Mutations in a minibinder against a Haloarculaceae NUDIX hydrolase

The binder covered a surface of this NUDIX hydrolase made up of an exposed β-strand and the neighboring strands, helices and loops. All structures and effects described here were predicted by computation and judged at the interface; none was measured.

Target: MTLESRTRETVRMELERLVDAYGDVPVRRDTVTNDPDFFERGAKLAEEGWLGDAGAWVTDEDGRVLLIKHRGAPETWGTPGGGHEPGEGLDDTARREVREETGVDCTLTGLYYARWKTIVHAEDADRRLHMLTVEFDAEASGGDIDVSDDEVLAAEWFETVPEALHEIPATRSPDESA

Starting binder: RVRIFEFGGYLIVVVETEDGGVRIYIYPEDNPDKPQAVVEIDDLDIGDLSDEELEAILRQLLFSPRLRFF

Predicted structure:
Amino acid sequence: MTLESRTRETVRMELERLVDAYGDVPVRRDTVTNDPDFFERGAKLAEEGWLGDAGAWVTDEDGRVLLIKHRGAPETWGTPGGGHEPGEGLDDTARREVREETGVDCTLTGLYYARWKTIVHAEDADRRLHMLTVEFDAEASGGDIDVSDDEVLAAEWFETVPEALHEIPATRSPDESA
Amino acid sequence: RVRIFEFGGYLIVVVETEDGGVRIYIYPEDNPDKPQAVVEIDDLDIGDLSDEELEAILRQLLFSPRLRFF
């Protein structure tokens, strides 16, 4: 069985499992062409059982949204999340990363969106692998913000989502009507 | 048309495709002659987005753990 076939089946099975558990999700199919060295890094992770990444749109009882600043984009607030670890589901990934990055526990309530990525080697288009990115809907279920992750610069509850974040996905929020 | 952004140690070049989608070239700042990744999105219309709006999307894309370029 090729790496492409194995990763495609893994993505399909995980997406089906998540839909079964959390409900329907809009799925975007994207193509990502990687330079050879970057592709080989991804292929090695996939051989080890890494299947993608996950995050969550976490709200509290007051409708506030939990956002972080990550060191890689220090001026931008975004949702918490991170990379999959072999042996867990992407729902486990989302819960773990929310806890690690913010100190907050959450209960996943649904699926916000998914990206099914086909990763293609830049110099050999027959070399491919599949990865899955999922963002969940979630409700805070415990814990206070406690930022101890070196990659996280800040975590905060927002009553009003910053305008920049409203462009996720590629649509402007209607709450800025003039 | 071509729109260009710099953040997070990357040069990001966004090109609208003839088919109504977007191609995003992501260059590391220490090797700007060769993209680390190229993302193709078939059904994204950026024509009505300001540079600020598009930058916000790109920042979330790079910041989001969902995008590792593979």

In the 70-residue starting design, the first lead, the fourth strand paired with target Thr31, Thr33 and Asp35. The binder's helix lay against target Thr76 and Leu165–Ile168, and its C-terminal loop reached target Asp53, Glu135 and Phe38. Each candidate was built on the current lead and compared with it.

(1) When P35D/R59K/F63Y was modeled, the complex was greatly destabilized. Binder Arg59 had hydrogen-bonded to target Thr76, Phe63 had rested on target Ala73, and Pro35 had grazed target Asp35. The variant could not be placed reliably, so the responsible mutation remained unknown.

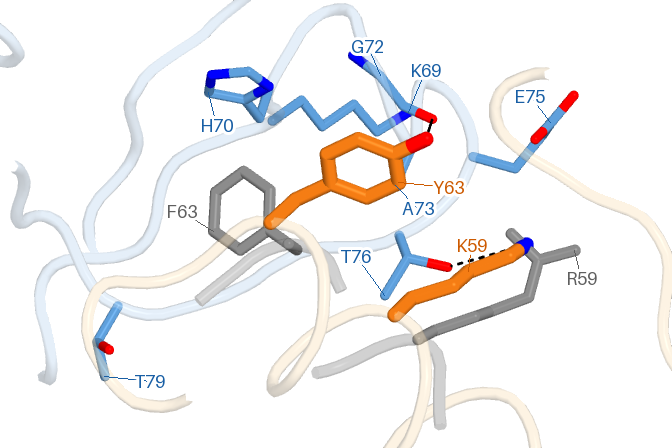
F63Y and R59K near target Ala73 and Thr76, with old side chains gray, new ones orange and target residues blue. In every panel, a dashed line is a polar contact in that particular model; a bond that most other predictions lack is treated as absent in the text.

(2) The predicted affinity of V38L/I41L/E53M seemed about equal to that of the current lead, which was retained. Binder Leu38 kept the backbone hydrogen bond to target Thr33, a bond that requires no particular side chain. Leu41 gained packing on target Asp30 and Met53 made only glancing contact, while binder Arg68 left target Trp50.

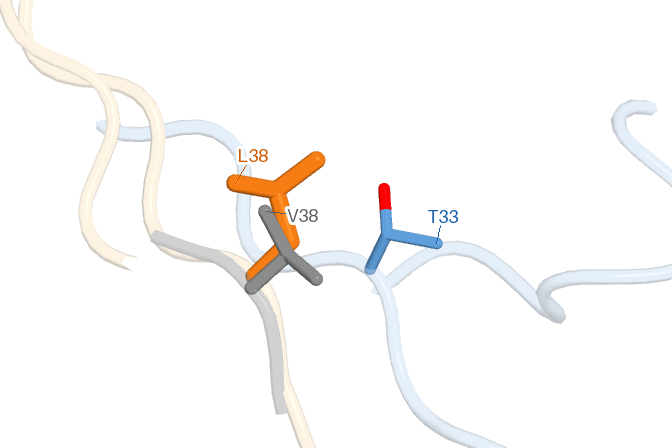
V38L beside target Thr33.

(3) L49A/P65T/L67F made no appreciable difference to predicted binding and was not kept. Binder Pro65 had packed against target Gly81, whereas Thr65 only brushed that region. Positions 49 and 67 had little or no target contact before or after, which probably explained their tolerance.

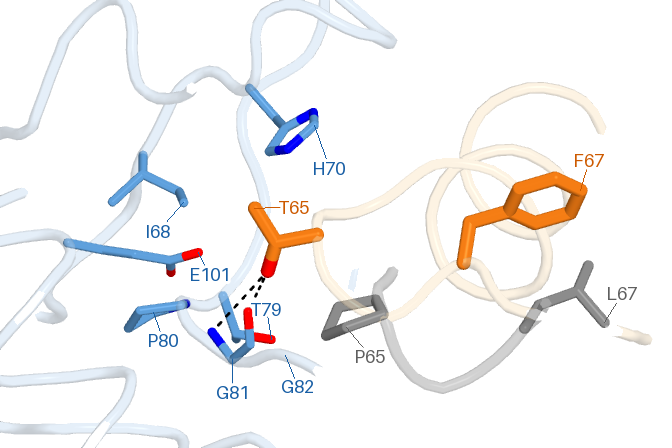
P65T and L67F with target His70, Gly81, Gly82 and Glu101.

(4) Introduced into the binder, A37L/E40Y/F63L severely compromised the computed affinity. On the binder's pairing strand, Ala37 had lightly touched target Val32–Asn34 and Glu40 had bonded to the backbone of target Thr31; Phe63 had met target Ala73. No dependable pose emerged to show what went amiss.

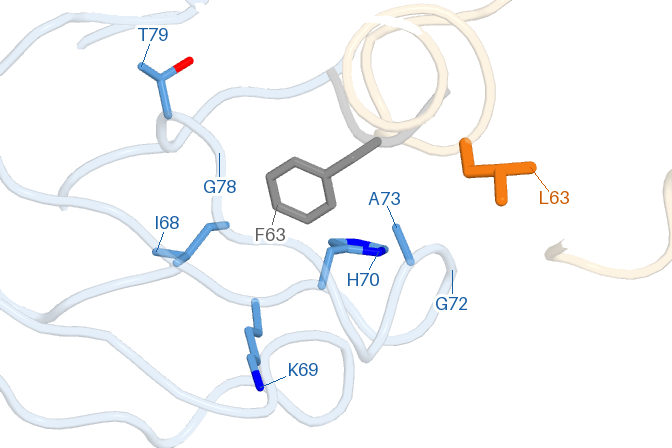
F63L near target His70, Ala73 and Thr79.

(5) Binding with F63R/S64R/R68P was predicted to improve, and this candidate became the current lead. In a shifted pose, binder Arg63 traded the phenylalanine's contact with target Ala73 for hydrogen bonds to target His70 and the Thr79 backbone. Ser64 had made no steady contact, but Arg64 formed salt bridges with target Asp53 and Glu135, replacing binder Arg66 at the latter. Pro68 exchanged target Trp50 for Phe38 and Arg41 and made a backbone hydrogen bond to target Asn34. Binder Gln60 also gained a bond to the target Trp77 backbone. Long, cationic hydrogen-bond donors plausibly suited this acidic, polar patch, although no mutation was tested alone.

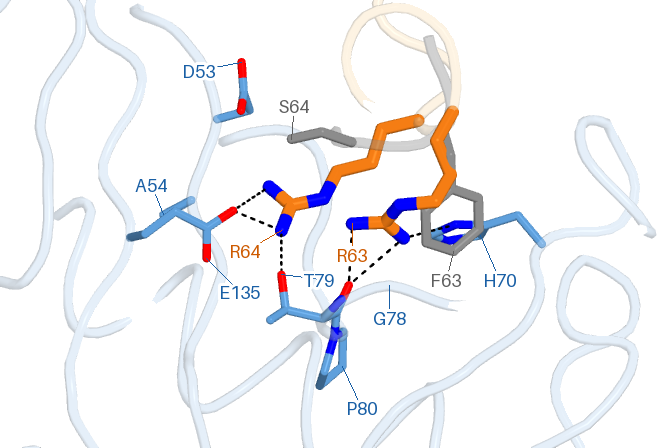
F63R and S64R with target Asp53, His70, Thr79 and Glu135.

(6) Modeling of V38I/I41M showed a stabilized complex, and both mutations were carried forward. Binder Ile38 preserved the backbone bond to target Thr33. Ile41 had leaned on target Arg28, whereas Met41 packed against target Asp30 and Ile168. Methionine's flexible reach and isoleucine's preference for strands might each have helped.

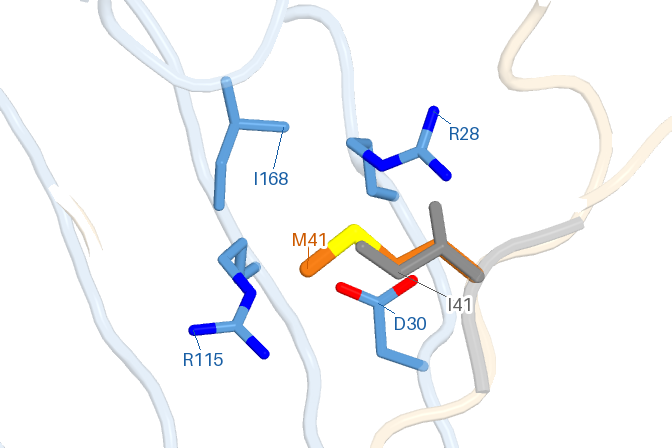
I41M among target Arg28, Asp30 and Ile168.

(7) Q36V/D43E appeared to have lower predicted affinity than the current lead. Binder Val36 kept the glutamine's contacts with target Asp35 and Phe38, and position 43 remained peripheral, so the mutated sites explained little. Elsewhere, binder Gln60 switched from the target Trp77 backbone to Thr79, and Arg63 lost its packing on target Thr76.

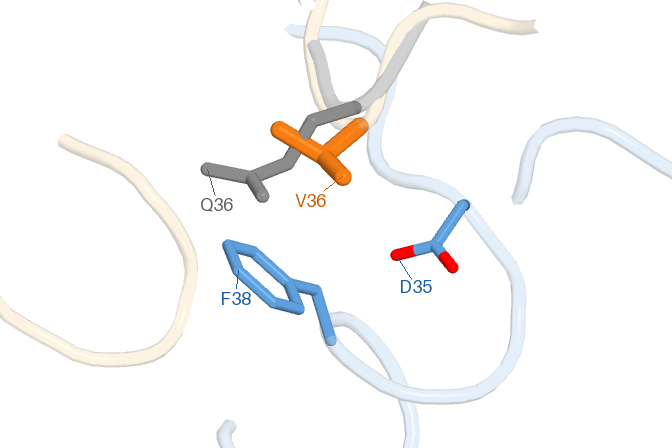
Q36V beside target Asp35 and Phe38.

(8) D43E/L49M/P65S made predicted binding weaker. Binder Glu43 packed on target Arg172, which the shorter aspartate had not done, while positions 49 and 65 had at most slight contact in either form. Binder Gln60 and Arg63 again lost their contacts with target Trp77 and Thr76, respectively, suggesting an indirect cost.

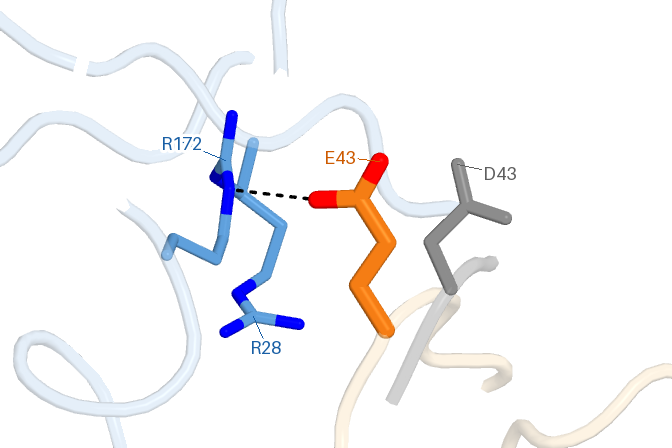
D43E near target Arg28 and Arg172.

(9) With I38L/L44G/R64E introduced, the computed affinity fell sharply. Binder Glu64 forfeited the salt bridges to target Asp53 and Glu135 and lay near the like-charged target Glu101 in a shifted pose. Gly44 lost the leucine's packing on target Pro169, and binder Gln60 released target Trp77, although Leu38 maintained strand pairing. Charge reversal in an acidic patch was the likeliest cause, but was not isolated.

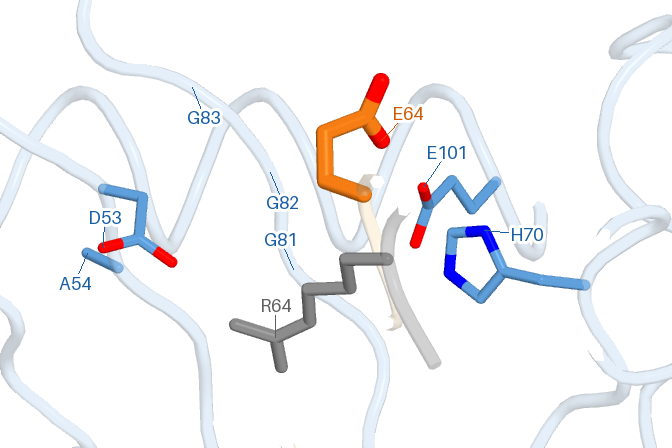
R64E near target Asp53 and Glu101.

(10) Binding with E53Q/I57A was predicted to hold, and the current lead stayed in place. In the binder's helix, Ile57 had covered target His166–Pro169, while Ala57 still met Glu167 and Ile168. Position 53 only skimmed the target either way. The extra bulk of isoleucine was apparently dispensable.

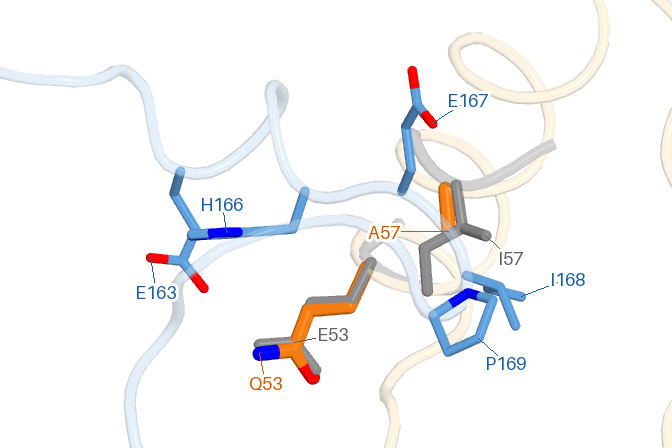
I57A and E53Q beside target Glu163 and His166–Pro169.

(11) When Q60L/L61Y was modeled, the complex was destabilized. Binder Leu60, lacking the glutamine amide, could not hydrogen-bond to the target Trp77 backbone. Tyr61 bonded to target Arg28 and packed on Tyr113 and Arg115, where leucine had made little contact. However, the pose moved and binder Arg64 lost a bond to target Thr79; the new contacts seemingly did not compensate.

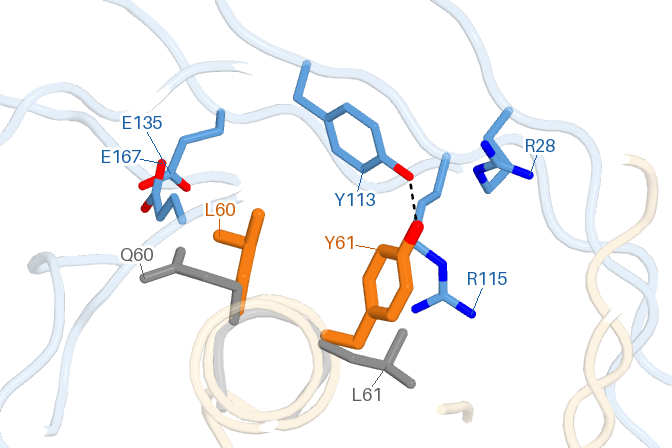
Q60L and L61Y with target Arg28, Tyr113 and Arg115, the old binder overlaid on the new pose.

(12) The R59A/R63K variant's modeled affinity was lower than the current lead's. Binder Ala59 packed on target Thr76, which the arginine had only grazed. Lys63 kept the bond to the target Thr79 backbone but lost the packing on Thr76, Gly78 and Thr79. The pose shifted, and binder Gln60 left target Trp77. Arginine's broad guanidinium group may have fitted this loop better than lysine's amine.

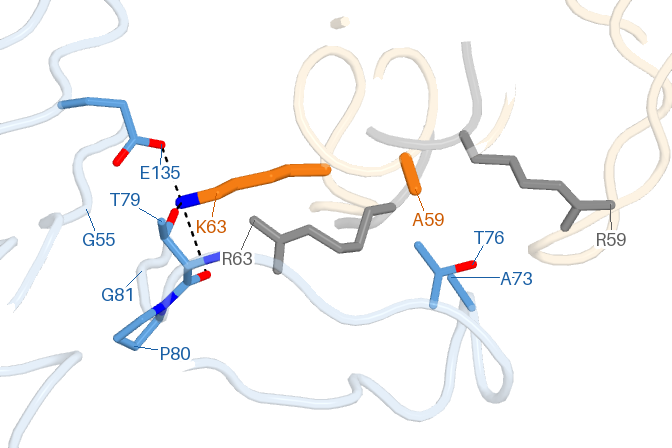
R63K and R59A with target Ala73, Thr76 and Thr79.

(13) E6R/D19E/A37S made predicted binding stronger and became the current lead. Binder Ser37 hydrogen-bonded to target Asn34, which alanine had only brushed. Positions 6 and 19 had no steady target contact, so the small hydroxyl offered the simplest explanation, though an unproven one. The gain came despite binder Leu44 and Phe69 losing their packing on target Pro169 and Leu129, respectively.

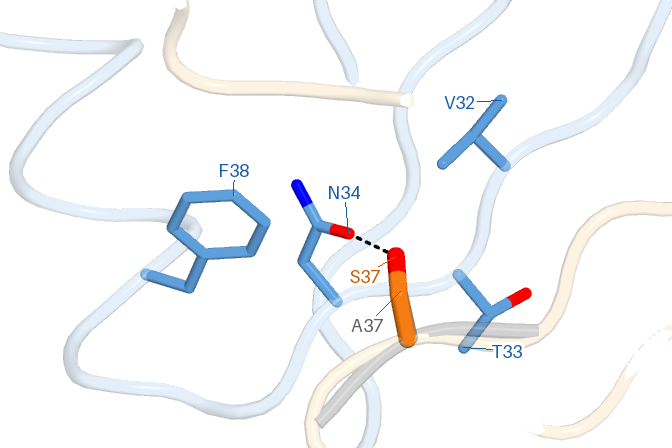
A37S beside target Thr33 and Asn34.

(14) Introduced together, E40N/D43L/P65Y compromised the computed affinity. Binder Asn40 kept the backbone bond to target Thr31, and Leu43, unlike the aspartate, packed on target Pro174. Tyr65 made no lasting contact where proline had rested on target His70. That loss, or the removal of two acidic side chains, might have contributed.

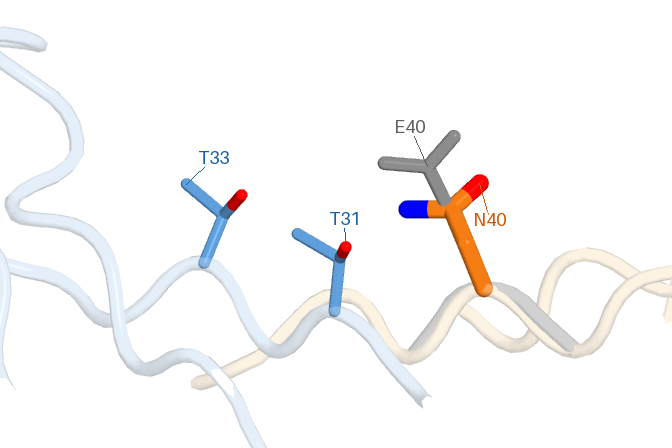
E40N near target Thr31 and Thr33.

(15) Binding with I38Y/E40Q was predicted to worsen. Binder Tyr38 retained the backbone bond to target Thr33 and added packing there, but Gln40 lost the backbone bond to target Thr31. Binder Pro68 also lost its bond to target Asn34. Loosened pairing along the strand probably outweighed the gains, which included a salt bridge from binder Arg59 to target Glu75.

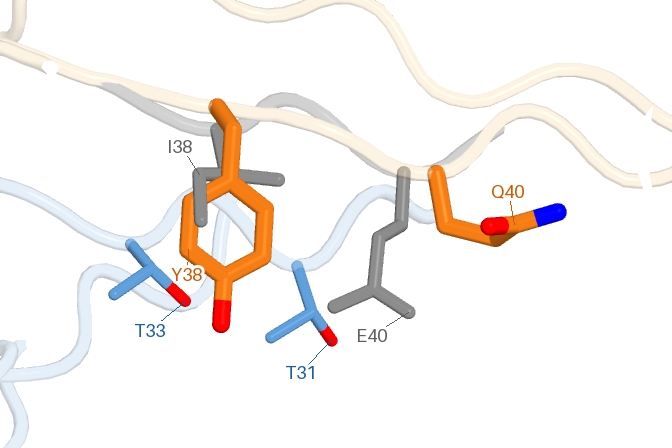
I38Y and E40Q beside target Thr31 and Thr33.

(16) In the model of L61V/P65R, the complex was strongly destabilized. Binder Val61 packed on target Ile168, which leucine had barely reached. Arg65 kept the proline's contact with target His70 and added a salt bridge to Glu101 and bonds to the Thr79 and Gly81 backbones. Yet the pose shifted, binder Arg64 lost its salt bridge to target Asp53 and a bond to Thr79, and Gln60 released target Trp77. Neighboring arginines may have competed for one site.

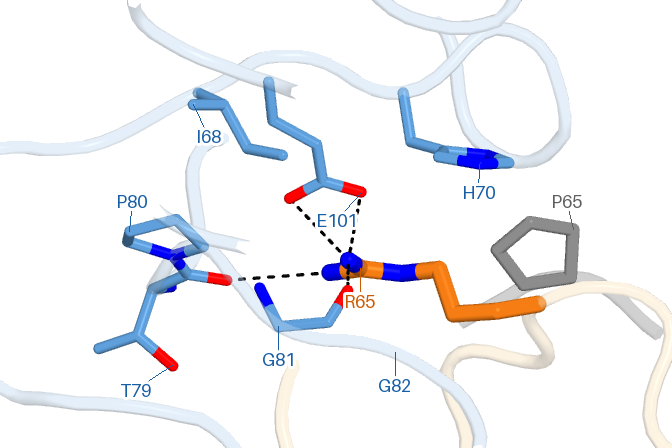
P65R with target His70, Thr79, Gly81 and Glu101.

The best design overall was candidate 13, which carried E6R/D19E/A37S/V38I/I41M/F63R/S64R/R68P. Its interface was modeled with confidence, and its predicted binding was far better than that of the starting design.

Final binder: RVRIFRFGGYLIVVVETEEGGVRIYIYPEDNPDKPQSIVEMDDLDIGDLSDEELEAILRQLLRRPRLPFF

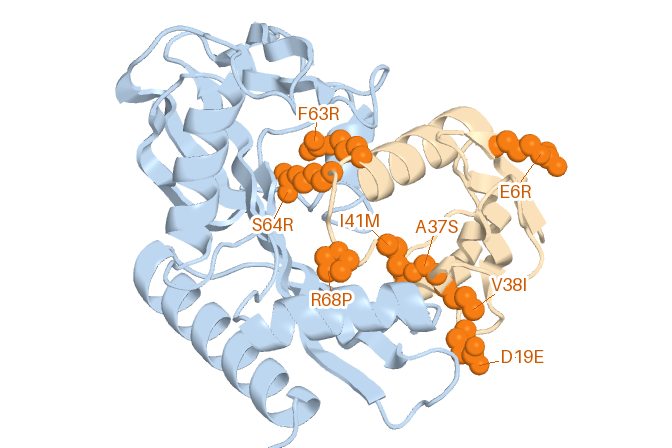
The final complex, with the target pale blue, the binder pale orange and side chains differing from the start as orange spheres.

Overall, the predictions favored a binder strand paired through positions 36, 38 and 40 with target Asp35, Thr33 and Thr31, with isoleucine at 38, a small hydroxyl at 37 for target Asn34, and methionine at 41. They favored arginine at 63 for the target's His70–Thr79 loop, arginine at 64 for target Asp53 and Glu135, and a glutamine amide at 60 for the target Trp77 backbone. Binder Pro65 lay on target His70, while Pro68, Phe69 and Phe70 supplied nonpolar packing around target Phe38, Leu45, Ile119 and Met131. Position 57 tolerated a smaller side chain.

The predictions disfavored an acid at 64, lysine at 63, a further arginine at 65, and replacement of Glu40 or Asp43, although each was tested only alongside other mutations. Once the contacts of Gln60, Arg63 and Arg64 had formed, every candidate that broke them was predicted to bind more weakly, whatever contacts it gained.